# Tuning a nanobody against a MafI family immunity protein

The starting design is a 121-residue nanobody, and its target is a MafI family immunity protein from Pseudomonas sp. M47T1.

Target sequence: MTVYDKIVLTFGRKFEGRLLPEILEGAMNYVGHGEARLAFEILCDHIAEHDVVITLAEYNEAIILAEEMGSNFEELPFVYIRKNLVVD

Starting nanobody: QVQLVESGGGLVQAGGSLRLSCAASGYTSSINAMGWFRQAPGKEREGVAAMILDDDFPLYADSVKGRFTISRDKGKNTVYLQMDSLKPEDTATYYCAAMDIDIGFGPYDHWGQGTQVTVSS

Folding the sequences together gives this model.
């Protein structure tokens, strides 16, 4: 159990109401299996795939999480996520 | 310590233009984004424009798209807000803000003192 388990769950809950519950829960279930990094990466894929509108602050949280967990920045869908950013 | 200093505010007639500047100084290496907020008396502060500094990617509130342009000096942490076709409803105190990737996960971590923009009809 890592500190990232709680951080990823907290980040994921921000998308309640912006992602279908089963899609969000499907990604977040990986945290309970010791796969917080995978859960985060799947969540980012869903945000991009479903054209979820997110704030610049949320985008920056995702950047920080990717760096802290060692995700490969270039393999994450940030170029697609940026298309739906709004100012805070 | 990061310090943000705004300049360029003032009184202008409707339809006129102003250019705001925000200079960031101090330990700025971890600043990831800079932007502009505004607050009119009795209203909540609202985002106006922002720039992600790694590739100068701009964002705008719908209310200012096509009228305002955010830009910066290449390689520097000074951002500008060119405000054209100003309307009385643009009257507000305008604040520069910065996101610092070393400090937090948002909202903005550093704020200027604000500059007043007044648009008369």

Both chains are numbered sequentially, with no antibody numbering scheme. Every structure and binding outcome here is computed, and none is measured.

The nanobody sits against a largely helical surface. In CDR1, Asn32 hydrogen-bonds to target Asn60. CDR2 covers target Leu56, Tyr59, Arg82 and Leu85, with Asp54 and Asp55 forming salt bridges to the arginine. CDR3 lies along the target helix from Leu56 to Ile64, while framework Phe37 meets target Asp88.

Each step mutates the baseline, the best design so far.

## Step 1: Ala33Met + Asp54Glu

Ala33 in CDR1 grazes target Leu56, and Asp54 in CDR2 pairs with target Arg82. Once these mutations are introduced, the nanobody becomes a weaker predicted binder and is set aside.

Met33 packs against target Leu56, Tyr59 and Asn60, and Glu54 keeps the salt bridge, so the contacts do not explain the decline.

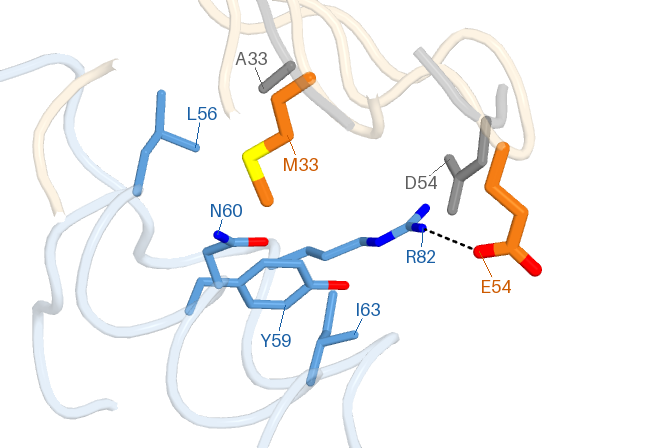
Ala33Met + Asp54Glu near target Leu56, Tyr59, Asn60 and Arg82, with old side chains gray, new ones orange and target residues blue. Dashes in these pictures mark polar contacts in a single prediction; the text counts only contacts that most of the models share.

## Step 2: Asp100Glu + Phe105Leu + Asp109Arg

Of these CDR3 residues, only Phe105 has a steady partner, target Glu61. Think of this trio as neutral for predicted binding, leaving the baseline in place.

Arg109 gains a salt bridge and a backbone hydrogen bond with target Asp88. However, neither Glu100 nor Leu105 holds a contact, and Asn32 loses its hydrogen bond. Gains and losses may cancel.

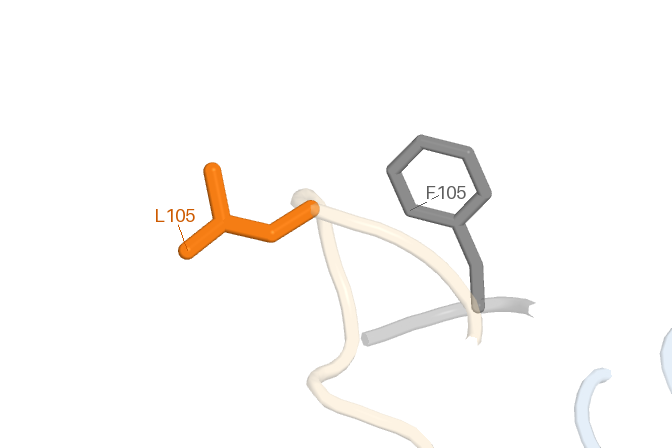
Phe105Leu, with the old binder laid onto the new pose and no target residue close enough to draw.

## Step 3: Phe57Leu + Leu59Met + Gly106Ser

In CDR2, Phe57 rests on target Arg82, and Leu59 on target Leu56 and Leu85. Gly106 in CDR3 has no steady contact. The computed verdict is probable severe impairment, and the variant is dropped.

No reliable complex emerges. Losing a flat ring against the arginine is one possible cause.

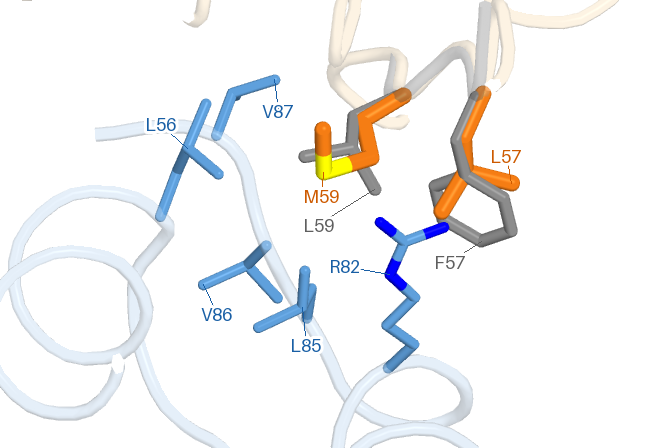
Phe57Leu + Leu59Met laid onto the earlier pose, near target Leu56, Arg82 and Leu85.

## Step 4: Ile103Leu + Pro107Gly

Neither CDR3 residue touches the target consistently. In the model, this variant seems to bind more strongly than the baseline, and replaces it.

Leu103 stays free and Gly107 brushes target Ala57, but neighboring Tyr108 now packs against target Asp88. Exchanging rigid proline for flexible glycine may let the loop settle.

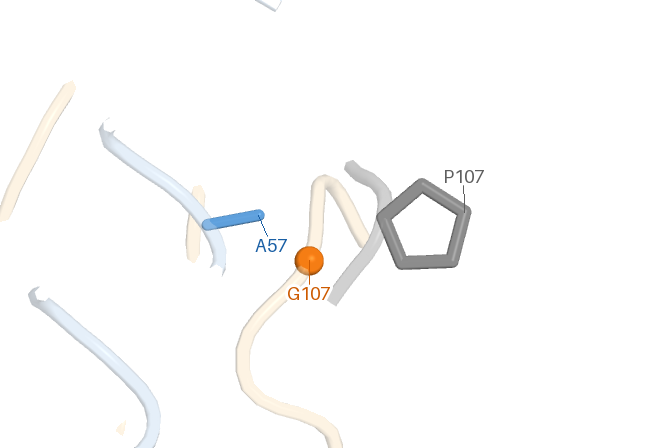
Pro107Gly beside target Ala57.

## Step 5: Asp55Glu + Ile101Met + Gly106Asn

Asp55 in CDR2 pairs with target Arg82. In CDR3, Ile101 packs against target Ile64, and Gly106 now skims target Ala57, Asn60, Glu61 and Ile64. With these mutations, the nanobody becomes a much weaker predicted binder, so the baseline stays.

Met101 keeps its partner, but the pose shifts, both salt bridges to target Arg82 vanish and Phe37 leaves target Asp88. A side chain at 106 may push the loop off the helix, or Glu55 may be too long to pair well.

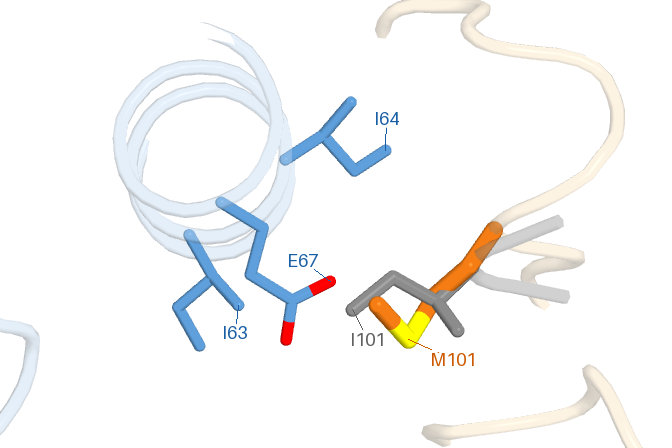
Ile101Met near target Ile63, Ile64 and Glu67.

## Step 6: Met99Phe + Gly106Arg

In CDR3, Met99 lies across target Leu56, Ala57 and Asn60, while Gly106 skims the same helix. Think of this pair as a major downgrade to predicted binding, and it is discarded.

Phe99 retains only target Asn60, Arg106 finds no steady partner, and both Phe37 and Tyr108 lose target Asp88. The bulkier residues probably fit this close approach poorly.

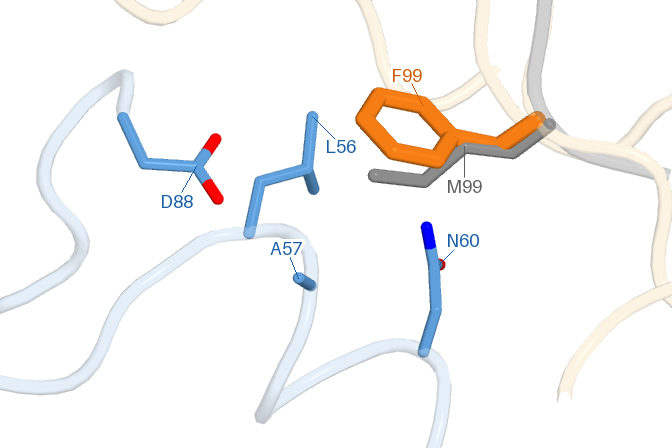
Met99Phe near target Leu56, Ala57, Asn60 and Asp88.

## Step 7: Asp54Glu + Pro58Thr + Gly107Asp

In CDR2, Asp54 pairs with target Arg82 and Pro58 has no steady contact. Gly107 in CDR3 brushes target Ala57. The prediction is a probable wash, and the baseline holds.

Glu54 loses the salt bridge, Thr58 stays free and Asp107 still brushes the alanine. The bridge from position 54 therefore looks dispensable.

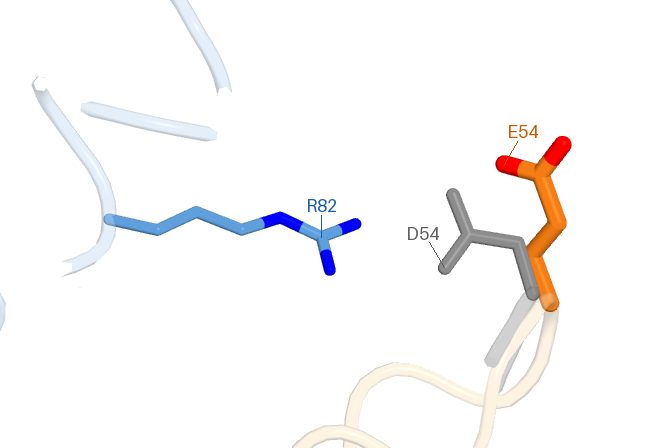
Asp54Glu with target Arg82.

## Step 8: Asp54Glu + Ile101Asn + Gly104Leu

Asp54 again starts paired with target Arg82. In CDR3, Ile101 packs against target Ile64, which Gly104 only grazes. This variant appears to bind more strongly in the model and becomes the baseline.

Glu54 keeps the bridge, Asn101 lightly touches target Ile64 and Glu67, and Leu104 has no steady contact. The gains lie next door: Leu103 packs against target Ile64 and Leu65, and the Asp100 backbone hydrogen-bonds to target Asn60. A rearranged loop that covers more hydrophobic surface could explain the result.

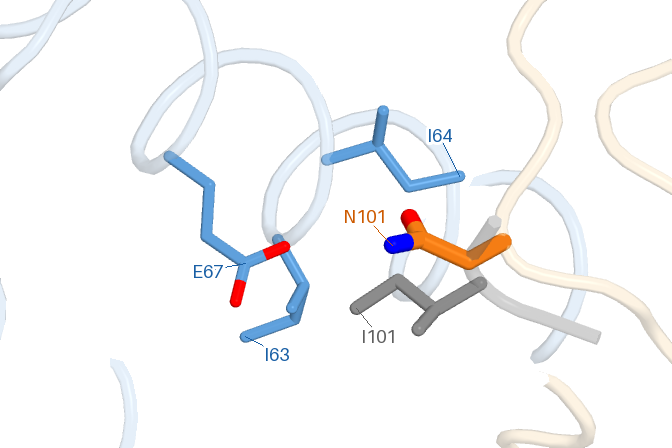
Ile101Asn near target Ile63, Ile64 and Glu67.

## Step 9: Thr28Ile + Ala33Met + Asp109Ala

Thr28 in CDR1 and Asp109 in CDR3 have no steady partners, and Ala33 grazes target Leu56. Once all three are mutated, the nanobody becomes a tighter predicted binder, which is carried forward.

Ile28 and Ala109 stay free, while Met33 packs against target Leu56, Tyr59 and Asn60. CDR3 readjusts: Asp100 and Leu103 lose their new contacts, Asn101 settles on target Ile64, and Leu104 gains target Ile7 and Glu61.

Fuller packing may help, as may removing an acid near target Asp88. Met33 also featured in the decline at step 1, so its value may depend on its surroundings.

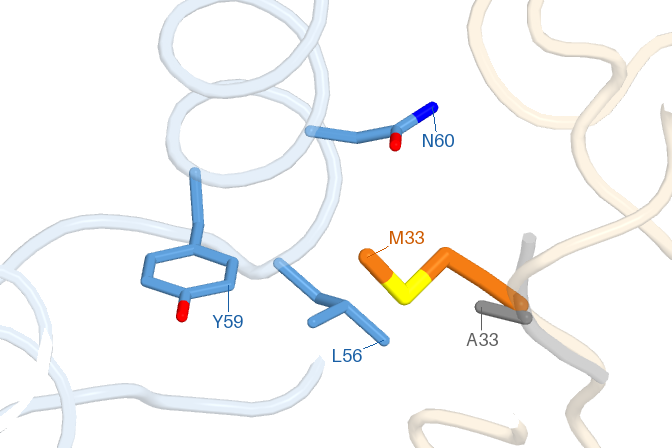
Ala33Met against target Leu56, Tyr59 and Asn60.

## Step 10: Asn32Leu + Met33Leu + Ala50Met

Asn32 hydrogen-bonds to target Asn60, beside Met33 and its three partners. Ala50 in CDR2 lightly touches target Leu56 and Val87. Count this set as a steep downgrade to predicted binding, and it goes no further.

The variant has no dependable pose. Leucine's side chain cannot make the hydrogen bond, and methionine may overfill position 50.

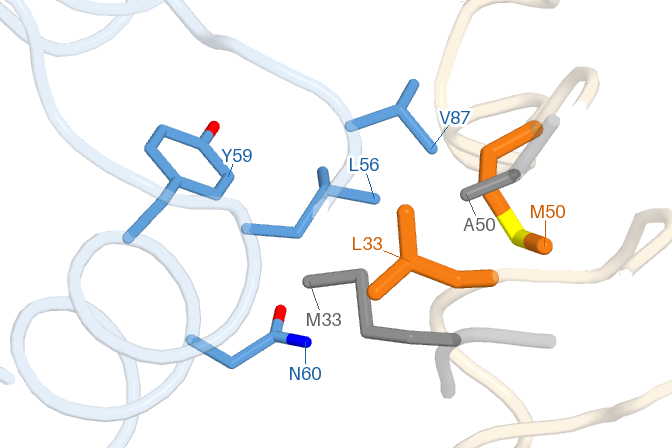
Met33Leu + Ala50Met near target Leu56, Tyr59, Asn60 and Val87.

## Step 11: Ile52Gln + Phe57Ser + Asn101His

Ile52 in CDR2 packs against target Leu56, Tyr59 and Arg82. Phe57 shares that arginine, and Asn101 rests on target Ile64. The modelled effect is probable heavy impairment, so nothing is kept.

The nanobody cannot be placed with confidence. Making two CDR2 packing residues polar plausibly strips the cover from this patch.

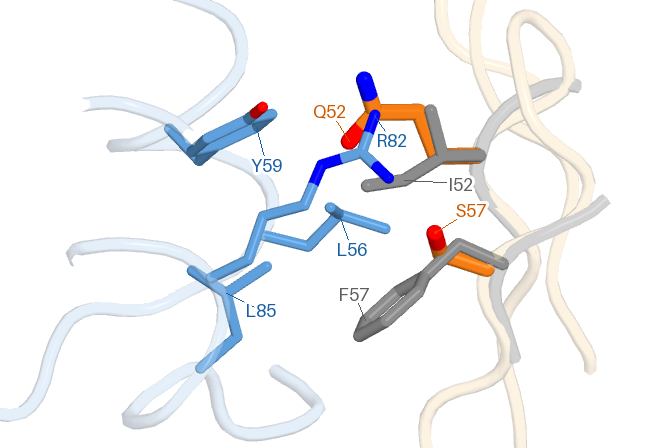
Ile52Gln + Phe57Ser laid onto the earlier pose, near target Leu56, Tyr59, Arg82 and Leu85.

## Step 12: Asn32His + Leu104Phe

Asn32 bonds to target Asn60, and Leu104 in CDR3 nestles among target Ile7, Glu61, Ile64 and Leu65. The model suggests that this variant binds less strongly than the baseline, which stays.

His32 preserves the hydrogen bond, but Phe104 holds no steady contact. Leu103 takes over target Ile7 and Ile64, while Phe37, Asn101 and Phe105 each lose a partner. The ring may fit the site less well than leucine.

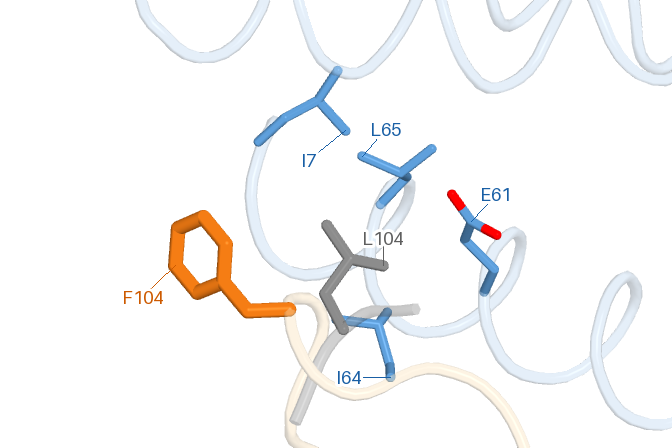
Leu104Phe near target Ile7, Glu61, Ile64 and Leu65.

## Step 13: Phe105Tyr + Gly107Leu + Tyr108Thr

In CDR3, Phe105 now packs against target Ile7, Thr10, Phe11, Lys14 and Glu61. Gly107 brushes target Ala57, and Tyr108 rests on target Asp88. These mutations make the nanobody a far weaker predicted binder and are not retained.

No convincing pose is found. A buried hydroxyl at 105, a bulky leucine at 107 or the lost ring at 108 could each contribute.

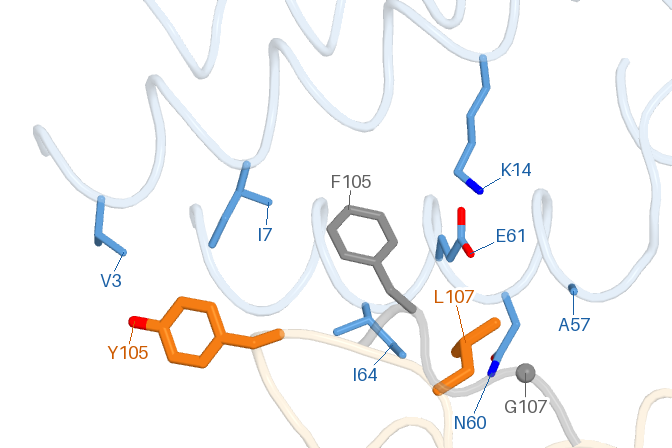
Phe105Tyr + Gly107Leu laid onto the earlier pose, near target Ile7, Lys14, Ala57 and Glu61.

## Step 14: Asn32Asp + Ala50Ile + Phe57Met

Asn32 bonds to target Asn60, Ala50 grazes target Leu56 and Val87, and Phe57 covers target Arg82. Think of this combination as a large downgrade to expected binding, leaving the baseline unchanged.

The complex is too uncertain to read. Added charge at 32, crowding at 50 and the missing ring at 57 are all candidate causes.

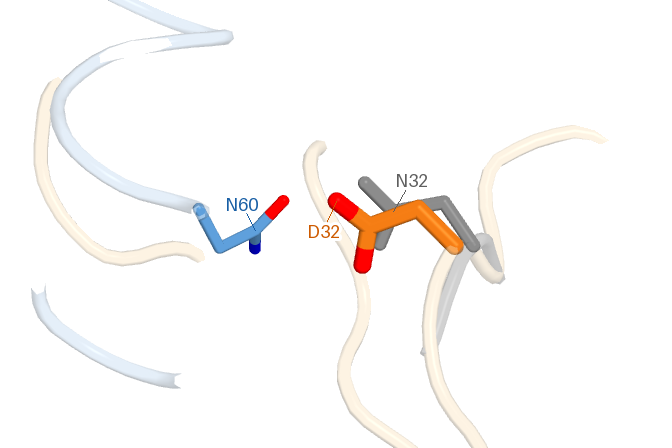
Asn32Asp laid onto the earlier pose, beside target Asn60.

## Step 15: Ala50Tyr + Leu59Ala + Gly107Leu

Ala50 and Gly107 touch the target only lightly, whereas Leu59 packs against target Leu56 and Leu85. The computed outcome is probable serious impairment, and the set is rejected.

No trustworthy pose results. The mutations likely add bulk where room is scarce and remove it where it provides packing.

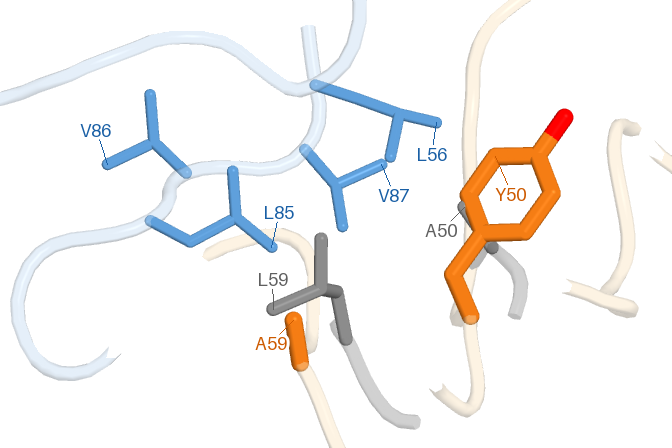
Ala50Tyr + Leu59Ala near target Leu56, Leu85, Val86 and Val87.

## Step 16: Met33Ala + Met99Pro + Asn101Val

Both methionines pack against the target helix around Leu56 and Asn60, and Asn101 meets target Ile64. This variant seems to bind much less strongly in the model, so the baseline stands.

Ala33 keeps only target Leu56, Pro99 and Val101 make glancing contacts, and Tyr108 loses target Asp88. Ala50 gains target Val87, apparently too little to offset the thinner packing.

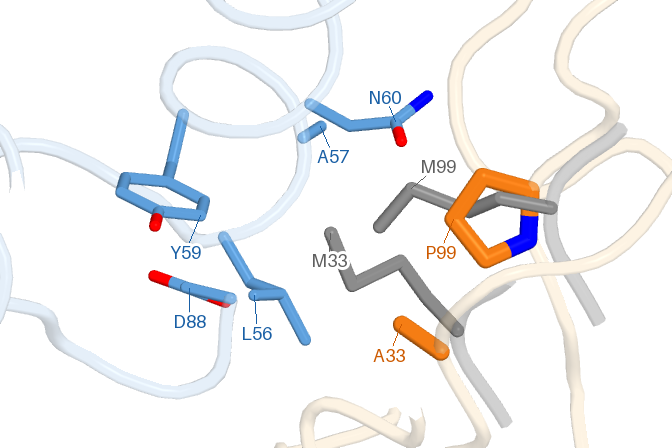
Met33Ala + Met99Pro near target Leu56, Ala57, Tyr59 and Asn60.

## Step 17: Glu54Ile + Phe57Asn + Leu104Ser

Glu54 by now only grazes target Arg82, while Phe57 packs against it. Leu104 sits among target Ile7, Glu61, Ile64 and Leu65. Once these are replaced, the nanobody becomes a much weaker predicted binder and is not adopted.

The model settles on no credible pose, perhaps because two separate packing sites turn small and polar at once.

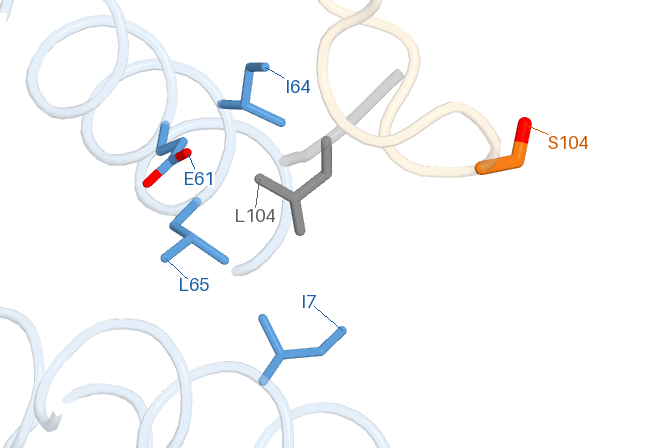
Leu104Ser laid onto the earlier pose, near target Ile7, Glu61, Ile64 and Leu65.

## The resulting design

The best design comes from step 9 and carries Thr28Ile + Ala33Met + Asp54Glu + Ile101Asn + Ile103Leu + Gly104Leu + Pro107Gly + Asp109Ala. Its interface is modelled with confidence, and its predicted binding is far better than that of the start.

Final nanobody: QVQLVESGGGLVQAGGSLRLSCAASGYISSINMMGWFRQAPGKEREGVAAMILEDDFPLYADSVKGRFTISRDKGKNTVYLQMDSLKPEDTATYYCAAMDNDLLFGGYAHWGQGTQVTVSS

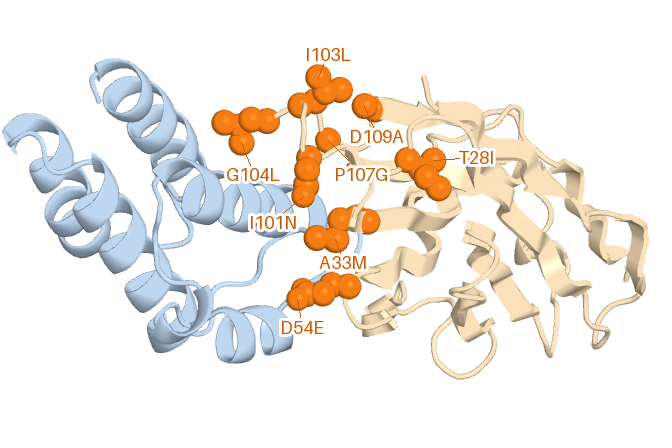
The whole final complex, with the target pale blue, the nanobody pale orange and the mutated side chains as orange spheres.

## What this target wants

Because mutations always come in groups, preferences at single positions are inferences.

The predictions favor broad hydrophobic cover of target Leu56, Tyr59 and their neighbors, supplied by nanobody Met33, Ile52, Leu59 and Met99, with Asn32 hydrogen-bonding to target Asn60. At target Arg82, they favor the acid of Asp55 and the ring of Phe57, while position 54 matters less.

They also favor a CDR3 that reaches across two target helices, with aliphatic Leu104 between target Ile7 and Leu65, aromatic Phe105 by target Phe11, and Asn101 on target Ile64. The nanobody's Phe37 and Tyr108 rings rest against target Asp88.

The computed results argue against enlarging nanobody Ala50 or Gly106, placing leucine at 107, replacing Phe57 or Met99, and turning the hydrophobic packing residues polar.